# Fitting an antibody to the helical face of a CRM domain

A protein surface that mixes acidic groups with exposed hydrocarbon poses a chemical problem: covering the hydrocarbon is favorable, but pulling water away from the neighboring charges is costly. Here an antibody Fv meets such a surface on a bacterial CRM domain-containing protein. All the structures and outcomes below are computed, and none comes from an experiment.

Target: MALTNKQKQFLRAQAHHLNPVVLLGQHGLTDAVMAEIELALSIHELIKVRIPGQDRDDKKNMMQQIATTTGSELVQSVGHIAVFYRPDPDGTRLALPKATPGTNRR

Starting Fv: VH: EVQLVQSGAEVKKPGASVKVSCKASGYTFTDYIMHWVRQAPGQGLEWIGGILPVTREAIYRRKFQGRVTMTADTSTSTVYMELSSLRSEDTAVYYCARFFNRSLDYWGQGTLVTVSS VL: DVQVTQSPSSLSASVGDRVTITCRSSQSVTPNNGGNSLSWYLHKPGKAPQLLIYEITKRFSGVPDRFSGSGSGTDFTLTISSLQPEDFATYYCMQKYRMRYTFGQGTKVEIK

Predicted starting complex, target first:
């Protein structure tokens, strides 16, 4: 599901006060870590993940792998923190602002 | 060897609660989600919910939301499932099962819970 | 919620027969999709269920190669190429959708 810029800004504001729910260790995206992320998304819909390390490309690749594997959207990435969103298809807990007619994401 | 050993059979009256335990061994308990599945007599398998022991966060099938609570004790490598406001329809064998690659690889031996007046 | 329907509900077969069980889901599943998956289980009276096939096609450790899984989208198949005496059981497919699970109603395989 494509999010509008207005919806992303809303989600970033909601995420501002969250503590990271998943912290990646030196072993990266293990099956156990992916299960933890999947469970956190299923419970919370909007989560923060702490991704340690200094290599920008490695962090970017991990964030892309998380989003692709879980079917979530990366809505923010600042330093070692990535914010992911995946709404519950049977009823979301977050009331997103409605999409403005004619607004498209690139 | 992975082993999941469950508590013994229970007989309960309608309106009571039951708490079933599942003790894990042979793997890193905190790293794997533990799920609960039941089978009522003459019926198929039904997923109830699951818990991640390291965070103690749980997800429940919506029909059980409000009646089921799952907890974990990392010091004993044991998960618990408590089902409240029991009805005769809750009579079933209850299984714990470990999460593995998007599936349930190891199962406990099952705990029969009978709800009767 | 995801709905999963198995076919047939029961069948009778002889040792050596090829057996095919189908599973259809209301929610599409693709191979290697992290949020979705389908698996197959064997369940005998008085015993715990046993995992046979995970991630649509992969045999779990110790599962004989006469068991195979296939399918994509919404339609999936478990095949037993040559039925053995120990294979008389009830078989379930299970769909994982975002850490939630739905079992099919089961297929009982009985000796003819």
């Amino acid at each position: 599901m494509a999010l509008t810029n207005k919806q992303k800004q809303f989600l970033r504001a909601q995420a501002h006060h969250l503590n990271p729910v998943v912290l990646l260790g030196q072993h990266g995206l293990t099956d156990a870590v992916m299960a933890e992320i999947e469970l956190a998304l299923s419970i919370h819909e909007l989560i923060k993940v702490r991704i340690p390390g200094q290599d920008r490309d490695d962090k970017k690749n991990m964030m892309q792998q998380i989003a692709t594997t879980t079917g979530s959207e990366l809505v923010q990435s600042v330093g070692h923190i990535a914010v992911f969103y995946r709404p519950d298809p049977d009823g979301t807990r977050l009331a997103l602002p409605k999409a403005t007619p004619g607004t498209n994401r690139r | 060897e992975v082993q999941l050993v469950q508590s013994g059979a229970e007989v309960k009256k309608p309106g009571a609660s039951v708490k079933v335990s599942c003790k894990a061994s042979g793997y890193t308990f905190t790293d794997y989600i533990m799920h609960w599945v039941r089978q009522a007599p003459g019926q198929g398998l039904e997923w109830i919910g699951g818990i991640l022991p390291v965070t103690r966060e749980a997800i429940y099938r919506r029909k059980f939301q409000g009646r089921v609570t799952m907890t974990a004790d990392t010091s004993t490598s044991t998960v618990y499932m408590e089902l409240s406001s029991l009805r005769s329809e809750d009579t079933a064998v209850y299984y714990c099962a470990r999460f593995f690659n998007r599936s349930l690889d190891y199962w406990g031996q099952g705990t029969l819970v009978t709800v009767s007046s | 919620d995801v709905q999963v329907t198995q076919s047939p509900s029961s069948l009778s077969a002889s040792v050596g027969d090829r057996v095919t069980i189908t599973c259809r889901s209301s929610q599409s599943v693709t191979p290697n999709n992290g949020g979705n998956s389908l698996s197959w289980y064997l369940h005998k009276p008085g015993k715990a269920p046993q995992l046979l096939i995970y991630e649509i096609t992969k045999r779990f450790s110790g599962v004989p190669d006469r068991f195979s899984g296939s399918g994509s989208g919404t339609d999936f198949t478990l095949t037993i190429s040559s039925l053995q005496p120990e294979d008389f059981a009830t078989y379930y497919c299970m769909q994982k959708y975002r850490m939630r699970y739905t079992f099919g109603q089961g297929t009982k395989v009985e000796i003819k």

HC and LC mark the antibody's heavy and light chains, each numbered sequentially. Every candidate is compared with the parent, the best design up to that point.

## The heavy chain against the helix

HC I33 rests against target A35 and L39, while HC A58 only grazes target I43. Does HC I33V + HC A58V compromise binding?

Yes, predicted binding is severely compromised, and the parent stays. The candidate cannot be placed reliably on the target, so its contacts are unknown. Shortening isoleucine may leave a hydrophobic gap, or the branched valine at HC 58 may disturb its loop.

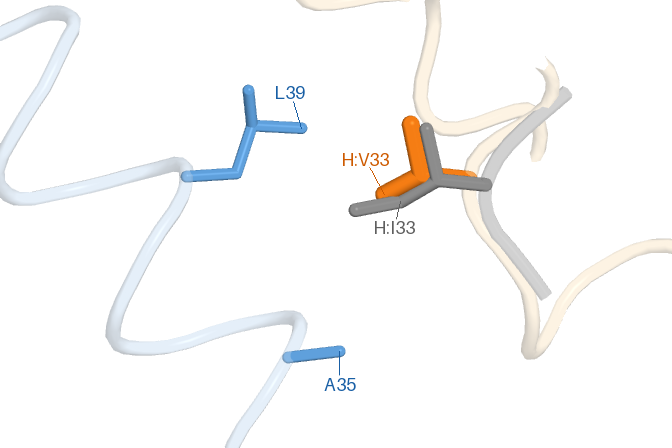
HC I33V beside target A35 and L39, with the old side chain gray, the new one orange and the target residues blue. Throughout, dashed lines are the polar contacts of just the one model drawn; only those that persist from model to model count as bonds in the text.

HC V54 has no stable contact, and HC N101 brushes target D31. Would HC V54S + HC N101K count as affinity maturation?

Yes, predicted affinity improves, and this becomes the parent. HC K101 forms a salt bridge with target D31, while HC S54 still lacks a partner. The charge pairing may help, as may replacing an unengaged hydrophobic side chain with a polar one.

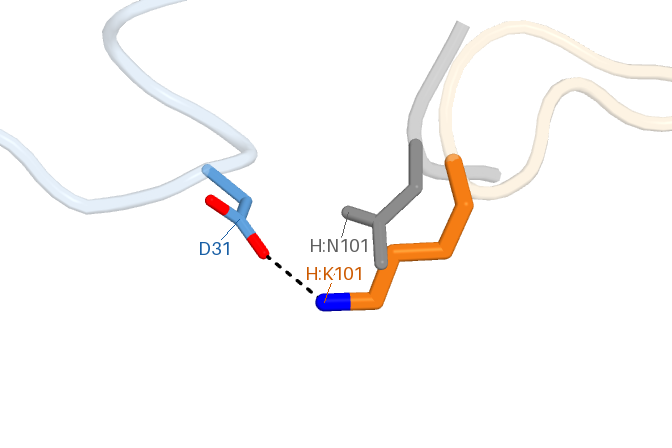
HC N101K beside target D31.

## The light chain and the target's loops

LC G35 grazes target T69. LC R98 lies against target R86, a like charge, and hydrogen-bonds to the backbone of target P87. Does LC G35N + LC R98E reduce affinity?

Yes, computed affinity falls, and the pair is dropped. LC N35 hydrogen-bonds to target R86, and LC E98 makes a salt bridge with R86 and touches target P89. However, the glutamate also sits near target D88 and gives up the backbone bond. Those costs may outweigh the new attractions.

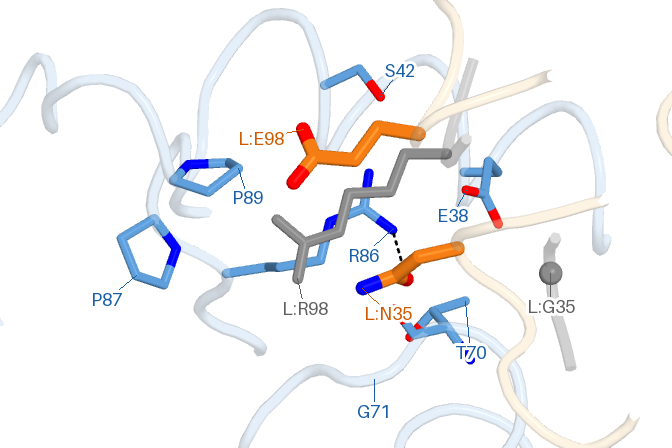
LC G35N + LC R98E among target residues including R86, P87 and P89.

## Around the helix's glutamates

HC L52 leans on target E36 and L39. What is the verdict on HC L52S: tighter, looser or the same?

Tighter, by prediction, and the mutation is carried forward. HC S52 hydrogen-bonds to target E36, and HC S54 now does too. A small hydroxyl side chain probably suits this carboxylate better than leucine, which covers it without offering a polar partner.

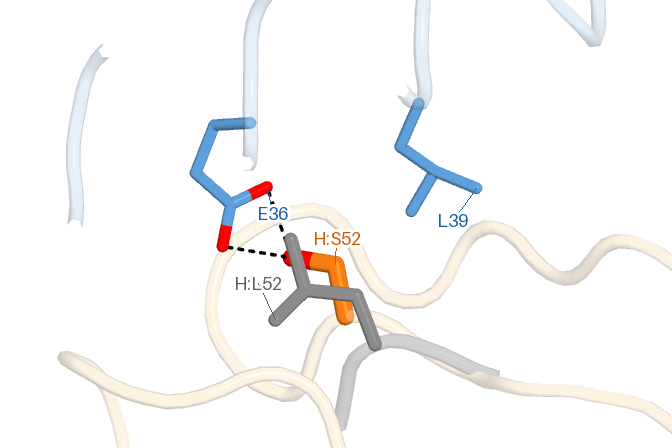
HC L52S beside target E36 and L39.

HC S54 has that bond to target E36, while LC K96 scarcely reaches target E38. Would HC S54R + LC K96Y mature affinity?

Yes, modelled affinity rises, and both mutations enter the parent. HC R54 lies against target E36, and LC Y96 both covers and hydrogen-bonds to target E38. HC I59 loses contact with target S42, and LC R98 with target P87 and P89. Closer packing around the glutamates may more than compensate, though neither mutation can be credited alone.

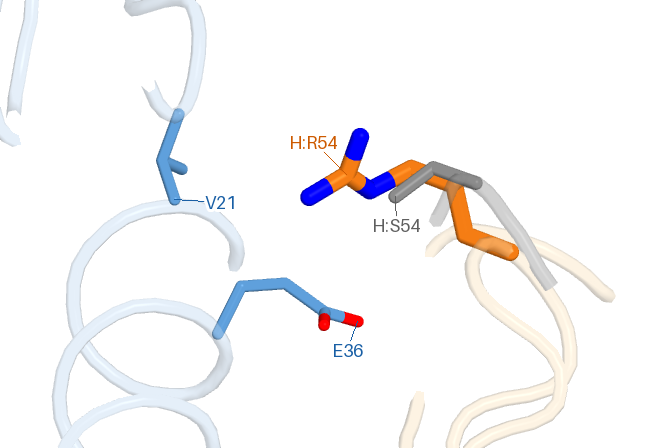
HC S54R beside target V21 and E36.

With HC R54 resting on target E36, does HC R54K compromise binding?

No, predicted binding is intact, though no better, so the parent stays. Lysine only skims target E36, and HC I59 regains target S42. Arginine's particular headgroup seems unnecessary.

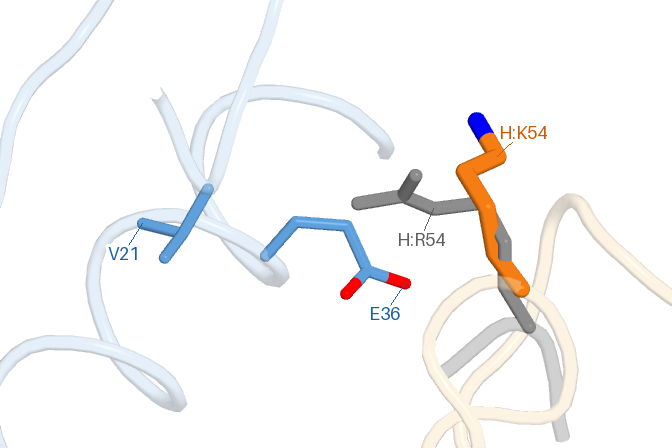
HC R54K beside target V21 and E36.

## Along the helix from A35 to H44

HC S52 hydrogen-bonds to target E36. HC E57 contacts target I43 and H44, hydrogen-bonding to the histidine. Does HC S52T + HC E57Y reduce affinity?

Yes, it lowers predicted affinity and is set aside. HC T52 keeps the hydrogen bond and presses on target E36 and L39, while HC Y57 retains only target I43. Extra bulk at HC 52 may be unwelcome, which would fit leucine's poorer showing there, but the tyrosine could also be responsible.

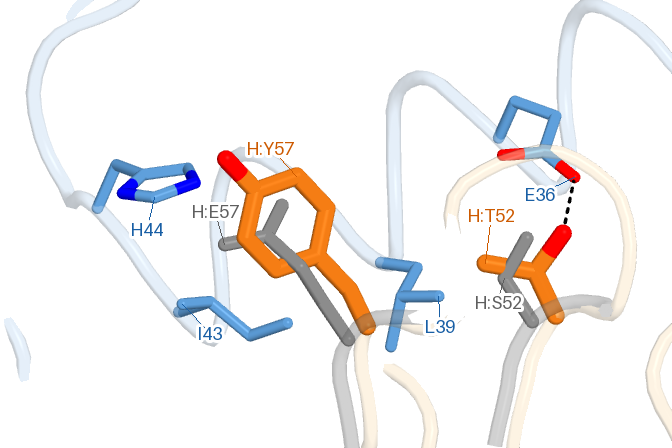
HC S52T + HC E57Y beside target E36, L39, I43 and H44.

HC E57 meets target I43 and H44, and HC F99 sits on target A35. Is binding tighter, looser or the same with HC E57L + HC F99Y?

About the same in the model, so neither is kept. HC L57 nestles against target L39, A40 and I43, and HC Y99 stays on target A35. HC R62 and HC K101 lose their salt bridges, the latter making a backbone hydrogen bond to target D31 instead. New hydrophobic contact may offset the polar losses.

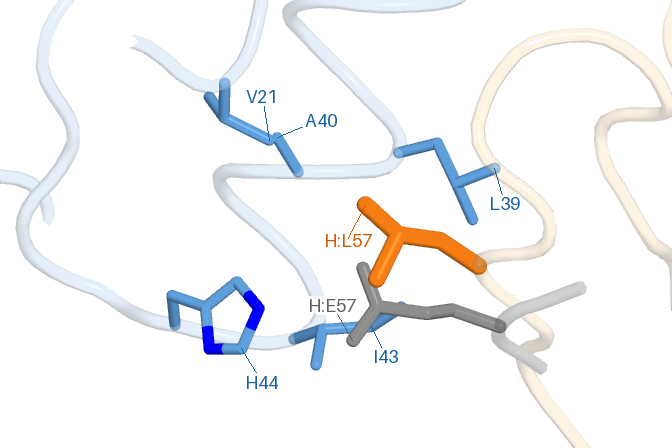
HC E57L beside target L39, A40, I43 and H44.

HC R54 contacts target E36, and HC F99 contacts target A35. Does HC R54L + HC F99Y compromise binding?

No, computed binding holds level, and the parent remains. Both new side chains keep those contacts, and HC K101 again trades its salt bridge for a backbone bond. Since leucine serves at HC 54, reach may matter more there than charge.

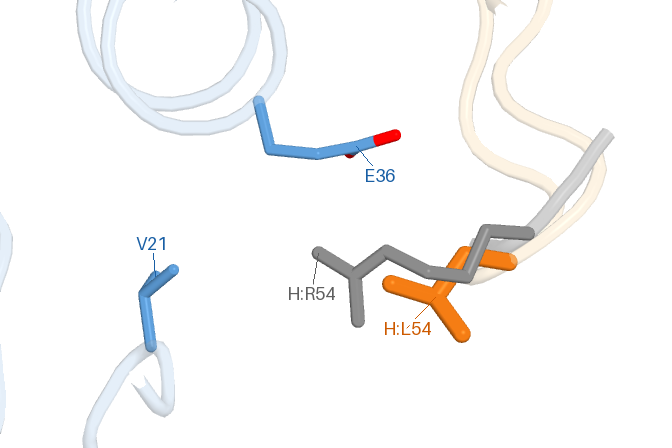
HC R54L beside target V21 and E36.

## The third CDR loops and the region around T69

LC G34 forms backbone hydrogen bonds with the backbone of target T68 and T69, while HC F99 covers target A35. Would HC F99Y + LC G34P be an affinity-maturing change?

No, predicted affinity stays flat, and the pair is not adopted. HC Y99 behaves as before. LC P34, which has no backbone NH to donate, loses those bonds and settles against target G71, perhaps an even exchange.

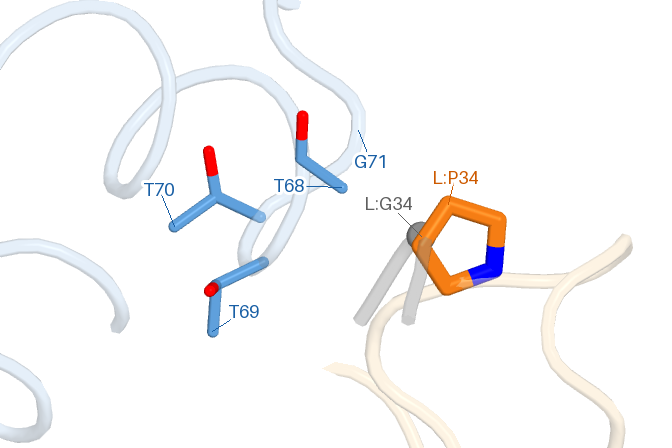
LC G34P beside target T68, T69, T70 and G71.

LC Y96 lies on target E38 and hydrogen-bonds to it, and HC F99 touches target A35. Does HC F99Y + LC Y96Q reduce affinity?

No, expected affinity is about unchanged, and the parent stands. HC Y99 keeps its contact, but LC Q96 finds no lasting partner. The tyrosine's hold on target E38 therefore looks dispensable, at least in this pairing.

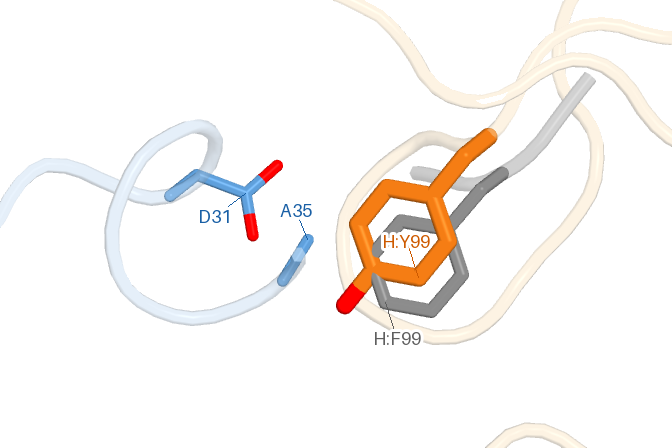
HC F99Y beside target D31 and A35.

HC K101 makes a salt bridge with target D31, and LC N33 rests on target T68. Does HC K101S + LC N33K leave binding tighter, looser or the same?

Much the same, as computed, so the parent is retained. HC S101 makes a backbone hydrogen bond to target D31, and LC K33 merely brushes target T68 and T69. As in the HC F99Y candidates, a backbone bond can apparently stand in for the salt bridge.

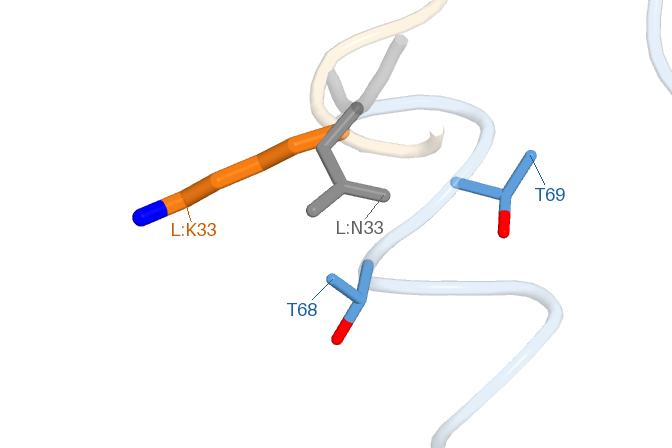
LC N33K beside target T68 and T69.

HC R102 forms a salt bridge with target E38, and both it and LC G35 hydrogen-bond to the backbone of target T69. Does HC R102N + LC G35D compromise binding?

No, modelled binding is comparable, and the parent stays. LC D35 preserves the backbone bond, but HC N102 has no consistent contact. The contacts do not explain why losing the arginine costs so little.

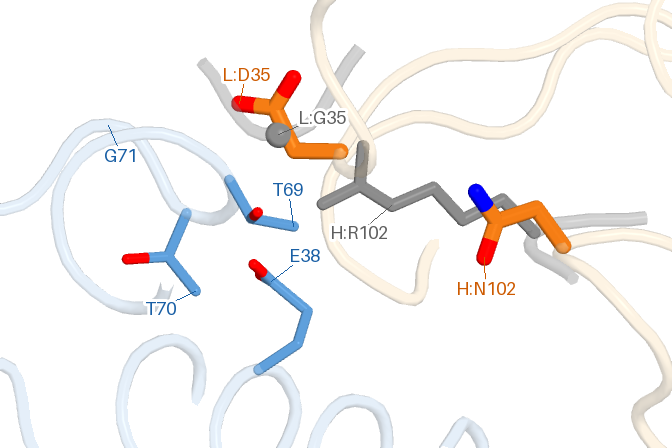
HC R102N + LC G35D beside target E38, T69, T70 and G71.

## The rim of the site

HC D31 touches target A32, and LC G35 bonds backbone to backbone with target T69. Would HC D31V + LC G35S mature affinity?

No, computed affinity hardly moves, and neither is kept. HC V31 only grazes target A32, and LC S35 exchanges its bond for faint contacts around target T69. Target E36 gains contact with HC I33 and loses it with HC R54. The original contacts at the mutated positions probably contribute little.

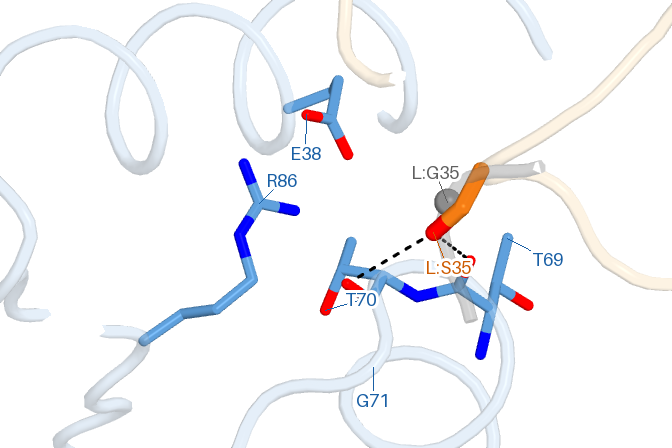
LC G35S beside target E38, T69, T70, G71 and R86.

LC N33 contacts target T68. LC R98 lies against target R86 and makes a backbone hydrogen bond to target S42. Does LC N33R + LC R98L reduce affinity?

No, predicted affinity stays as it is, and so does the parent. Both residues keep those contacts, and LC L98 adds target P89. LC R100 takes over the salt bridge to target D88 from HC R62. Since leucine is tolerated at LC 98, the earlier glutamate's charge looks a likelier liability than the loss of arginine.

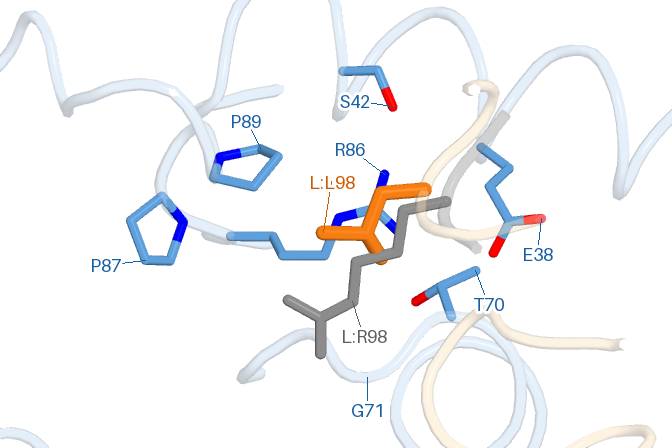
LC R98L among target residues including S42, R86 and P89.

HC R54 leans on target E36, and LC N32 just reaches target T69. What is the verdict on HC R54L + LC N32D: tighter, looser or the same?

About the same, by prediction, and the pair is not carried forward. HC L54 again covers target E36, while LC D32 skims target T68, probably too lightly to matter.

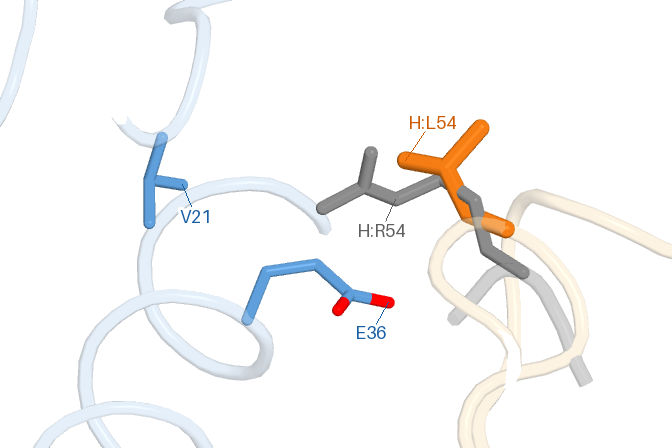
HC R54L beside target V21 and E36.

## What this surface asks of a binder

The best design carries HC L52S + HC V54R + HC N101K + LC K96Y. It is predicted to bind far better than the starting Fv, and its interface is modelled with confidence.

Final Fv: VH: EVQLVQSGAEVKKPGASVKVSCKASGYTFTDYIMHWVRQAPGQGLEWIGGISPRTREAIYRRKFQGRVTMTADTSTSTVYMELSSLRSEDTAVYYCARFFKRSLDYWGQGTLVTVSS VL: DVQVTQSPSSLSASVGDRVTITCRSSQSVTPNNGGNSLSWYLHKPGKAPQLLIYEITKRFSGVPDRFSGSGSGTDFTLTISSLQPEDFATYYCMQYYRMRYTFGQGTKVEIK

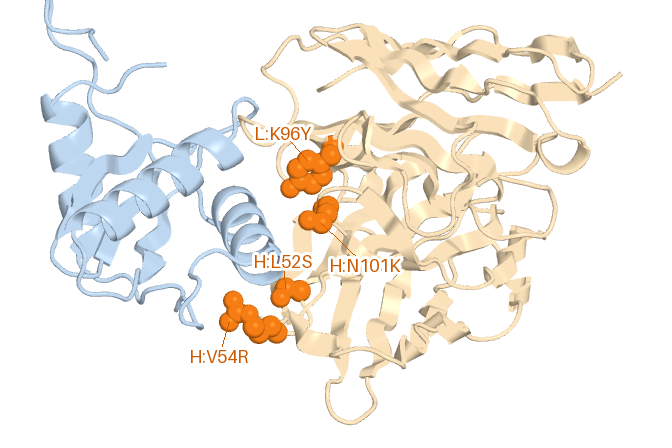
The final complex, with the target pale blue, the antibody pale orange and the side chains that differ from the start as orange spheres.

The predictions favor a hydrophobic center, with HC I33, HC I59, HC F99 and LC M99 covering the patch formed by target A35 and L39. Either phenylalanine or tyrosine serves at HC 99. Beside this center, the clearest single preference is for a small hydrogen-bond donor, serine, at HC 52 facing target E36.

Further out, they favor a longer side chain at HC 54, whether arginine, lysine or leucine, and a residue at HC 101 that bonds to target D31. LC Y96 and HC R102 engage target E38, and the backbone of LC G34 and LC G35 meets target T69, but each was replaced in a paired candidate at little predicted cost.

The combinations to avoid are HC I33V + HC A58V above all, then HC S52T + HC E57Y and LC G35N + LC R98E. Together they suggest preserving the central packing, keeping HC 52 small, and checking every neighbor of a new charge, since an acid that pairs with target R86 can also lie close to target D88.